The target is a DUF930 domain-containing protein from Microvirga.

Target sequence: MLPLFEEETRLEQLCDLEAMAQIAALRLFLPDRVVAYAKADTRIVGDTLIADGAAFRSKRLWYGLSFTCGLSANRQAVESFAFTLGSEIPQRLWEKYNLPDPSLDSD

Starting minibinder: RSRRRARLDATIYAQRPGGPRIRLREAEATFDPRRRTLRVRAEVDGRPAVADFRLKDGRLRSQGAKDPDFAIYLELPDGDPAASLTVLR

Folding the sequences together gives this model.
């Protein structure tokens, strides 16, 4: 059995892209980063990636996010996606929740 | 205080959802030692792309790509960022 750390990261990234598109489609936010593992590690069950402790950034603020991301059989694309938005995450918790502050974008 | 150039012994890929995985051969890496973040700058389909990764608990984990069209990820030969990352000068 080969290690799949890079594969899990790839799948997280594909799901994060879908999360940003789905959230933007609500026309309430301008998401520009998603951290799938902010409050809790992700899990993979079959071809489904579950992120119960994710977060997304919009206009320099972070918000809670939970999603279930169904991948295609060849794992090249997202086939289904369900999510729930949470409340704003106070800045004092960003470091604890693995969230970058705005200085990351100033570099 | 500022980001420093880094040499990264890793294969860097980009992928559009549903598309092929593309190896990025001309990527630049910089590292911010204060925040322990690695930034990869590359060109994908003629456009600049930036991805940031935080070094934590022996892993480089994505801090979210700034480009919504591509997943950018790293493949480390030994899975060990300490062995794969060299901060220059």
């Amino acid at each position: 059995m080969l290690p799949l750390f890079e594969e899990e990261t790839r799948l997280e990234q594909l799901c994060d892209l879908e999360a940003m598109a789905q959230i933007a489609a609500l026309r309430l936010f301008l998401p520009d980063r998603v951290v799938a593992y902010a409050k809790a590690d992700t899990r993979i069950v079959g071809d489904t990636l579950i992120a119960d402790g994710a977060a997304f950034r919009s206009k320099r603020l972070w918000y809670g996010l939970s999603f279930t991301c169904g991948l295609s059989a060849n794992r090249q694309a997202v086939e289904s996606f369900a999510f729930t938005l949470g409340s704003e995450i106070p800045q004092r918790l960003w470091e604890k929740y693995n969230l970058p502050d705005p200085s990351l974008d100033s570099d | 205080r500022s980001r420093r150039r880094a040499r990264l012994d890793a294969t860097i890929y980009a992928q559009r959802p549903g598309g092929p995985r593309i190896r990025l051969r001309e990527a630049e890496a910089t590292f911010d030692p204060r925040r322990r973040t690695l930034r990869v700058r590359a060109e994908v389909d003629g456009r600049p792309a930036v991805a940031d990764f935080r070094l934590k608990d022996g892993r480089l984990r994505s801090q979210g790509a700034k480009d919504p069209d591509f997943a950018i990820y790293l493949e480390l030969p030994d899975g060990d960022p300490a062995a794969s990352l060299t901060v220059l000068r």

Every structure and binding effect described here, however plausible, is a computed prediction rather than a measurement.

What happens when the binder changes Q to P at position 63 and A to S at position 71?

Prediction: The pair is strongly disfavored by the calculation, and the starting design stays. In that design, Q63 sits on a strand, hydrogen bonding to the target's R33, Y37 and N98 and resting against its P100, while A71, in a loop, touches the target's Q13. The mutant has no reliable pose. Proline lacks both glutamine's polar tip and a backbone NH, which makes it a suspect, but this step cannot separate the mutations.

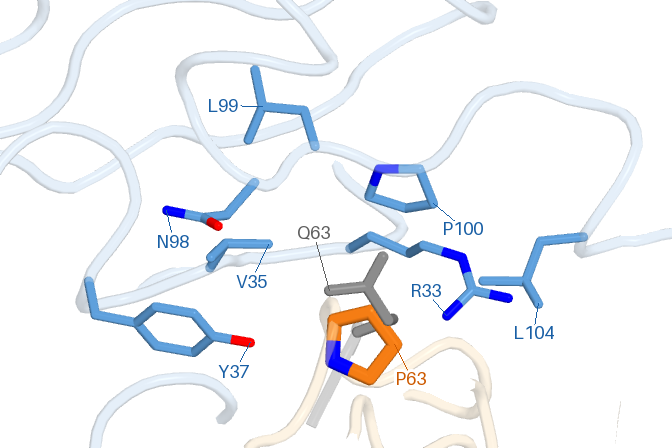
Q to P at position 63 near the target's R33, Y37, N98 and P100, with the old side chain gray, the new one orange and target residues blue. These views use one predicted model apiece and draw its polar contacts as dashes; the text counts only contacts that most of the models share.

How does R to Q at binder position 61 fare?

Prediction: It underperforms in silico and is dropped. R61, on the same strand, forms salt bridges with the target's E12 and D41. Neutral glutamine gives these up, though it keeps the backbone hydrogen bond and packing with the target's Y37. The binder's K56 also loses its packing against the target's N98.

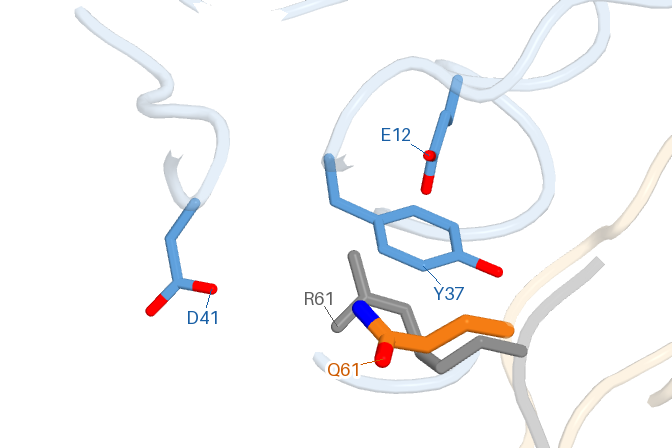
R to Q at position 61, with the target's E12, Y37 and D41.

And R to G at the same position?

Prediction: This mutation is predicted to be neutral, so R61 stays. Glycine also loses the salt bridges, keeping just the backbone bond to the target's Y37, so lost charge alone cannot explain glutamine's result. New backbone hydrogen bonds from the binder's L60 and S62 to the target's T9 and E12 may compensate here.

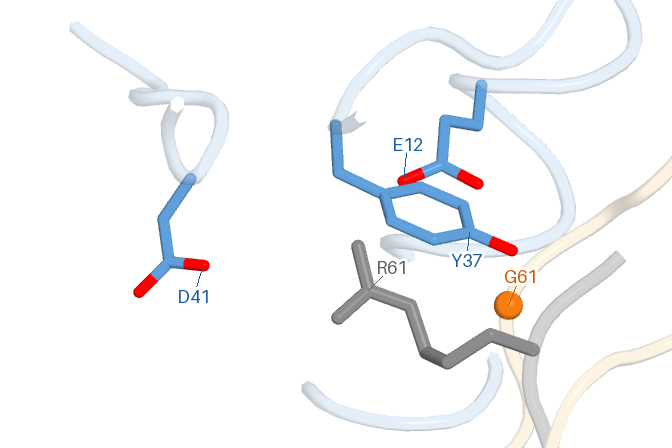
R to G at position 61, with the target's E12, Y37 and D41.

What does K to R at binder position 66 do?

Prediction: Predicted binding is stronger, and this becomes the best design so far. The loop lysine forms a salt bridge with the target's D105 but lies against its positively charged R33. Arginine instead hydrogen bonds to the backbone of the target's D105 and D107. Its broad tip, rich in hydrogen bond donors, probably suits the carbonyls at this end of the target chain.

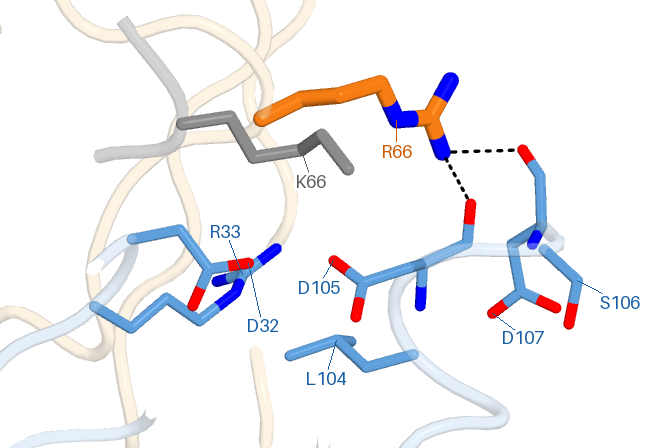
K to R at position 66, with the target's R33, D105 and D107.

What about the reverse swap, R to K at binder position 41?

Prediction: The swap is predicted to be tolerated, with no gain, and is not kept. R41 reaches from a strand to the backbone of the target's D107, whereas lysine finds no lasting partner. The binder's R66 also lets go of D107, suggesting that these particular bonds are dispensable.

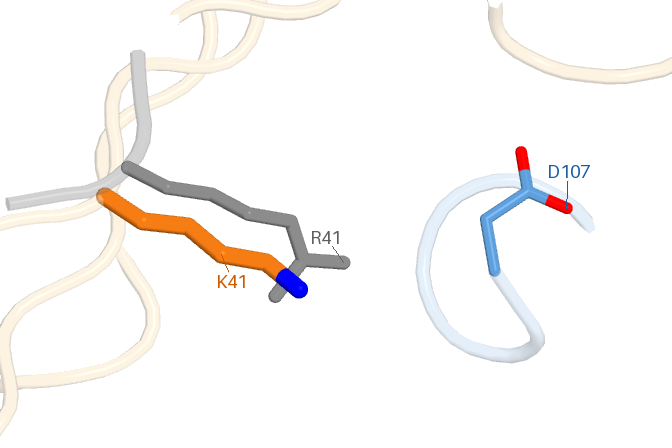
R to K at position 41, with the target's D107.

How does the design respond to Q to E at binder position 63?

Prediction: Predicted binding is much weaker, so glutamine remains. Glutamate retains the backbone bond to the target's R33 and the packing against P100, but loses the hydrogen bonds to Y37 and the N98 backbone. The shapes are nearly identical, so the likely problem is chemical: glutamate adds a charge and cannot donate a hydrogen bond to a carbonyl.

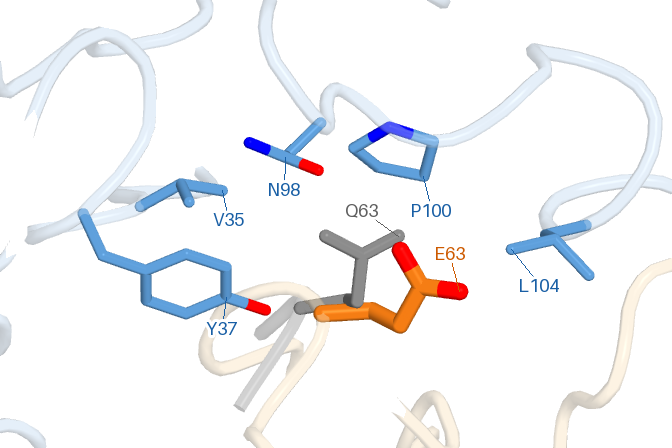
Q to E at position 63, with the target's Y37, N98 and P100.

What comes of L to I at binder position 60 together with Q to K at position 63?

Prediction: The combination is predicted to be severely damaging and is discarded. The strand residue L60 only grazes the target's T9, whereas Q63 is closely engaged with the target's R33, Y37, N98 and P100. No dependable pose emerges for the mutant. Losing the glutamine amide is a plausible cause, although isoleucine may contribute.

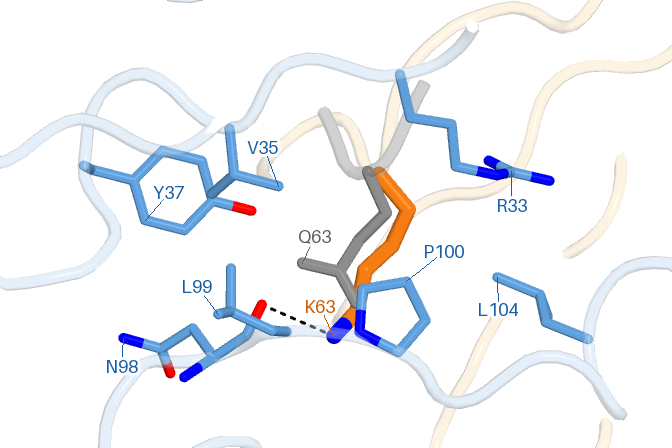
Q to K at position 63, with the target's R33, Y37, N98 and P100.

What is the effect of K to R at binder position 56?

Prediction: The mutation is neutral in the calculation, and lysine stays. From its strand, K56 leans on the target's N98. Arginine preserves that contact and adds hydrogen bonds to N98 and the backbone of the target's E95. Extra bonds need not pay off, perhaps because water serves these groups about as well.

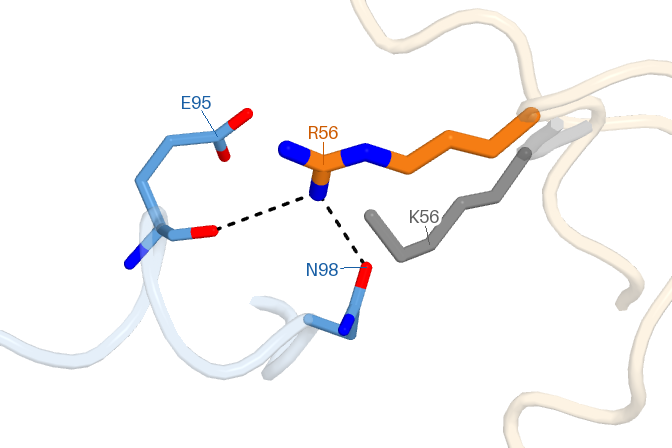
K to R at position 56, with the target's E95 and N98.

How about R to S at binder position 54?

Prediction: Predicted binding is essentially unchanged, and the mutation is left behind. The strand residue R54 pairs with the target's E95 and lies against its N98, while the short serine just brushes the target's Y37 and N98. The salt bridge appears to matter little. The binder's Q63 also loses its hydrogen bond to Y37, hinting that this bond is not the main thing glutamine provides.

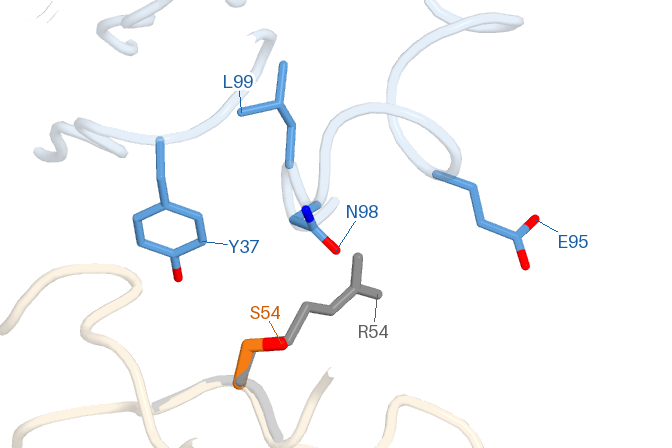
R to S at position 54, with the target's Y37, E95 and N98.

What follows from A to P at binder position 71?

Prediction: The mutation is predicted to be beneficial and joins R66 in the best design so far. Alanine touches the target's Q13, while proline settles against L17 on the same helix. Its ring offers a compact nonpolar surface and may stiffen the loop. Elsewhere, the binder's R59 gains a salt bridge with the target's E12, while the binder's Q15 and G18 lose their hydrogen bonds to the target's Q76.

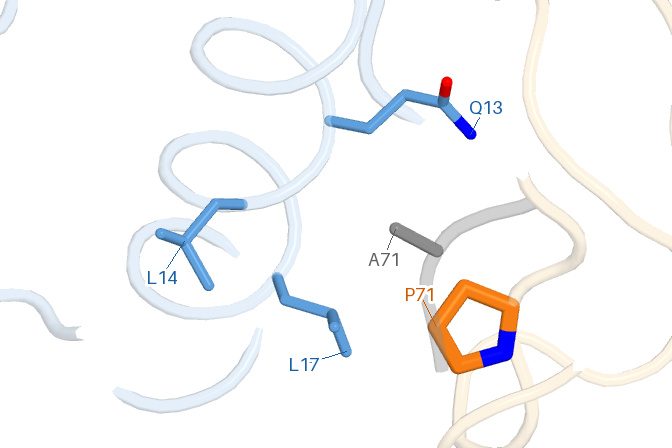
A to P at position 71, with the target's Q13, L14 and L17.

What does S to P at binder position 62 bring?

Prediction: It is disfavored by the calculation, so serine is retained. S62 lies against the target's Q13 and makes a backbone hydrogen bond to its Y37. Proline keeps both and also touches the target's T9 and E12. Those contacts do not explain the decline, but proline fits poorly in most strands and may strain this one.

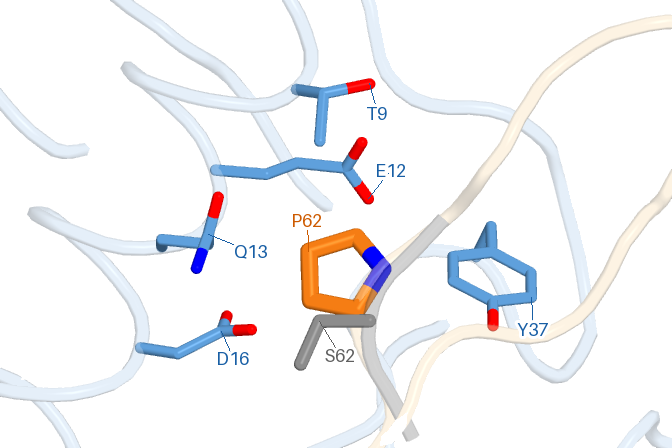
S to P at position 62, with the target's T9, E12, Q13 and Y37.

Where does Q to I at binder position 63 lead?

Prediction: It underperforms by a wide margin in silico and is rejected. Isoleucine rests against the target's L104, having lost the hydrogen bonds to R33, Y37 and N98 and the packing with P100. Both an acidic and a hydrophobic replacement have now fared badly on their own, which suggests that the site wants a neutral side chain able to donate a hydrogen bond.

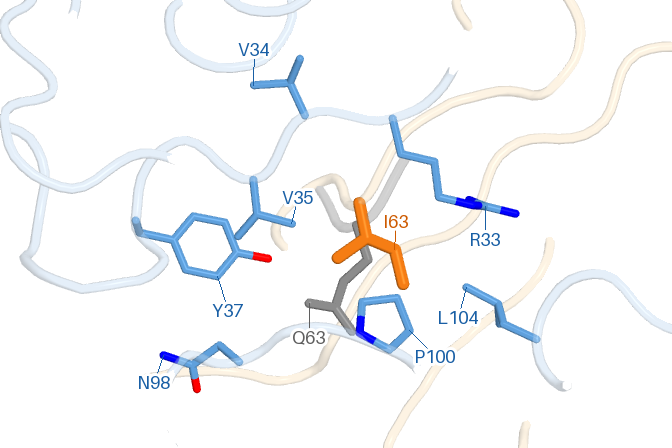
Q to I at position 63, with the target's R33, Y37, N98, P100 and L104.

What happens with P to L at binder position 71?

Prediction: Predicted binding is weaker, and proline keeps its place. Leucine extends the contact from the target's L17 to its R10, Q13 and L14, yet the binder's R59 loses its salt bridge to the target's E12. Since proline beats both the smaller alanine and the larger leucine, loop shape may count for more here than area covered.

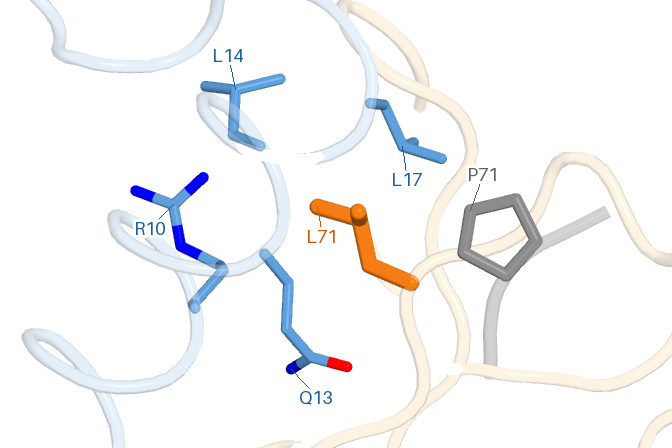
P to L at position 71, with the target's R10, Q13, L14 and L17.

How do P to M at binder position 68 and L to M at position 74 fare together?

Prediction: The pair is predicted to be deleterious and is not adopted. The loop residue P68 nestles against the target's M20 and D32, whereas methionine merely skims its L17. At strand position 74, either residue hardly reaches the target's E6. The lost proline packing is the more visible change, though neither mutation is tested alone.

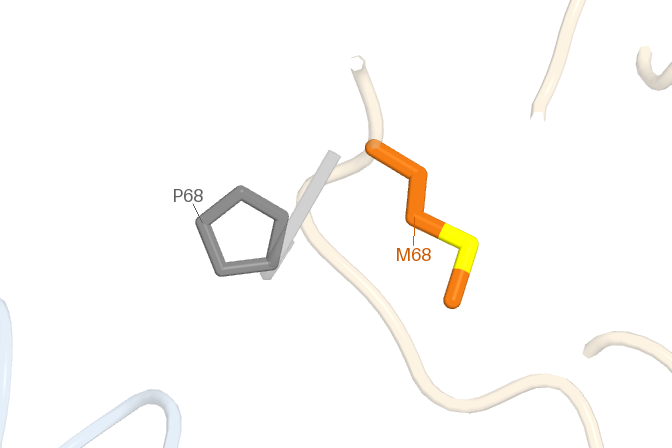
P to M at position 68, with the old binder laid onto the new pose and no target residue close enough to draw.

What about F to R at binder position 53?

Prediction: The calculation heavily disfavors it, and F53 stays. This strand phenylalanine makes only glancing contact with the target's Q13. Arginine hydrogen bonds to Q13, but the binder's R59, R61 and Q63 lose bonds to the target's E12, Y37 and N98, respectively. The aromatic ring may support the neighboring binding strand in a way that a flexible, charged side chain cannot.

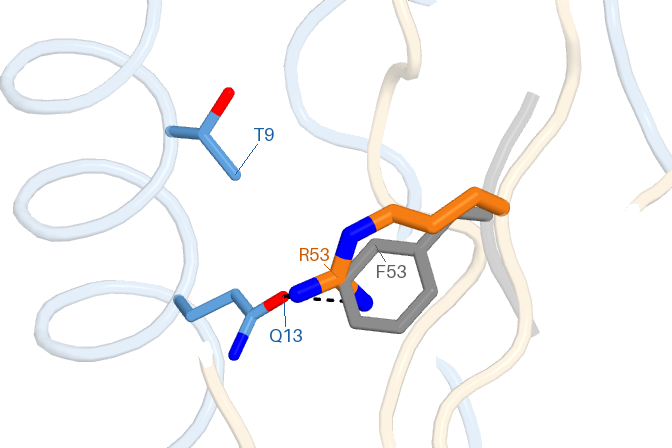
F to R at position 53, with the target's T9 and Q13.

What is the result of A to L at binder position 29 plus A to D at position 65?

Prediction: The pair outperforms the best design so far in silico, and both mutations are carried forward. Strand position 29 has no persistent target contact before or after. At loop position 65, alanine lightly touches the target's D32 and R33, and aspartate also grazes its Q13. Elsewhere, the binder's R35 gains bonds to the target's S103 and D107, and the binder's R39 to the D107 backbone. Leucine might firm up the fold, and aspartate might complement R33's charge, but neither can be credited separately.

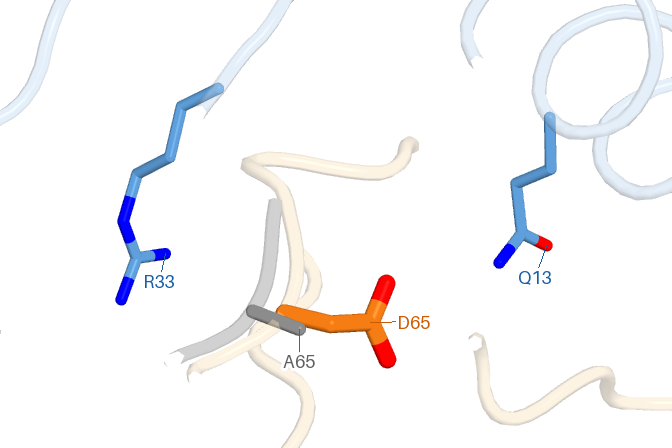
A to D at position 65, with the target's Q13 and R33.

What does L to A at binder position 85 do?

Prediction: The mutation is predicted to be damaging and is set aside. Neither side chain at this strand position holds a stable contact with the target. The binder's R35 switches from the target's D107 to D101, and the binder's R66 from the target's D105 to L104. These shifts offer no clear explanation; the smaller side chain may weaken the binder's own packing.

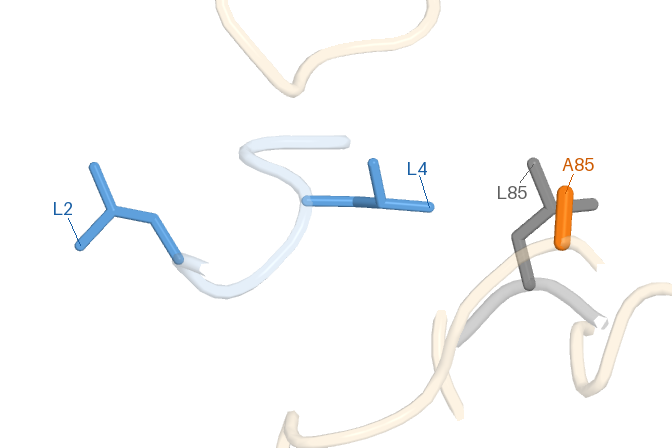
L to A at position 85, with the target's L2 and L4.

How does L to F at binder position 8 turn out?

Prediction: It underperforms in silico, so leucine stays. This strand position also lacks a consistent target contact with either residue. The binder's R3, R35 and R39 lose their bonds to the target's D107, although the binder's R41 gains a salt bridge there. Any effect is probably indirect, with the bulkier ring altering how the binder sits.

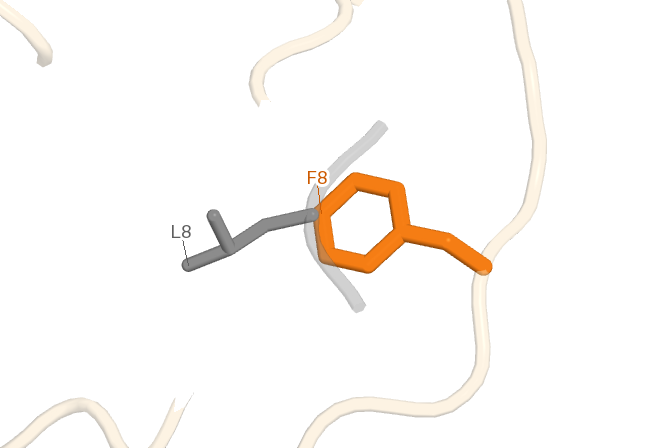
L to F at position 8, with the old binder laid onto the new pose and no target residue close enough to draw.

What happens with Y to F at binder position 73 and L to R at position 76?

Prediction: Together they give weaker predicted binding and are not kept. On its strand, Y73 lies against the target's R10 and Q13; phenylalanine keeps both and adds L14. In the adjoining loop, leucine contacts the target's E6, while arginine moves to its F5. Meanwhile the binder's P17 leaves the target's L17, and the binder's R35 and R39 release the target's D107. The cost may come from this rearrangement, but it cannot be assigned to either mutation.

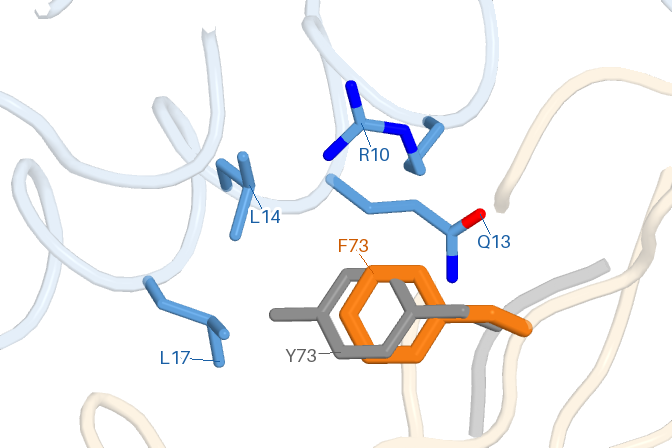
Y to F at position 73, with the target's R10, Q13, L14 and L17.

The best design overall carries A to L at position 29, A to D at position 65, K to R at position 66 and A to P at position 71. It has a confidently modelled interface, and its predicted binding is much stronger than that of the starting design.

Final sequence: RSRRRARLDATIYAQRPGGPRIRLREAELTFDPRRRTLRVRAEVDGRPAVADFRLKDGRLRSQGDRDPDFPIYLELPDGDPAASLTVLR

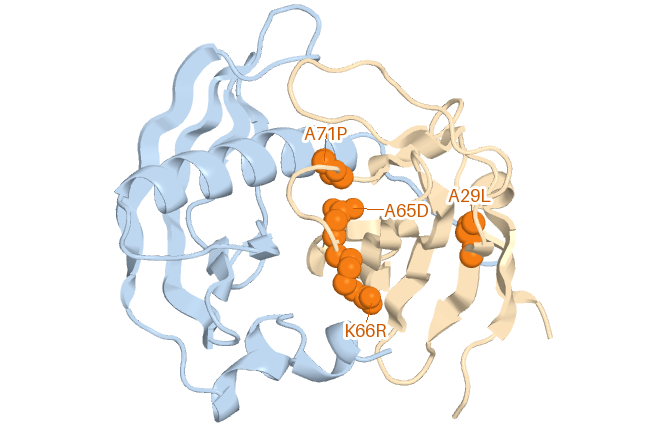
The whole final complex, with the target pale blue, the binder pale orange and the side chains that differ from the start as orange spheres.

For this target, the predictions favor a binder strand at positions 60 to 63 that makes backbone hydrogen bonds to the target's T9, Y37 and R33. Glutamine at binder position 63 stands out, reaching the target's N98 backbone and resting on its P100. Nearby, the calculations prefer serine to proline at 62, and phenylalanine to arginine at 53. Against the target helix bearing L17 and M20, they favor a compact proline at binder position 71 and, less certainly, at 68. Near the target's acidic end, arginine beats lysine at binder position 66, while leucine at 29 and aspartate at 65 are supported only as a pair.

Binder positions 41, 54 and 56 look more forgiving, and 61 accepts arginine or glycine better than glutamine. The predictions argue against replacing the binder's Q63, putting proline in its binding strand, or resizing its L8 and L85 even though they make no lasting target contact. They also caution against choosing a side chain just because it touches more of the target.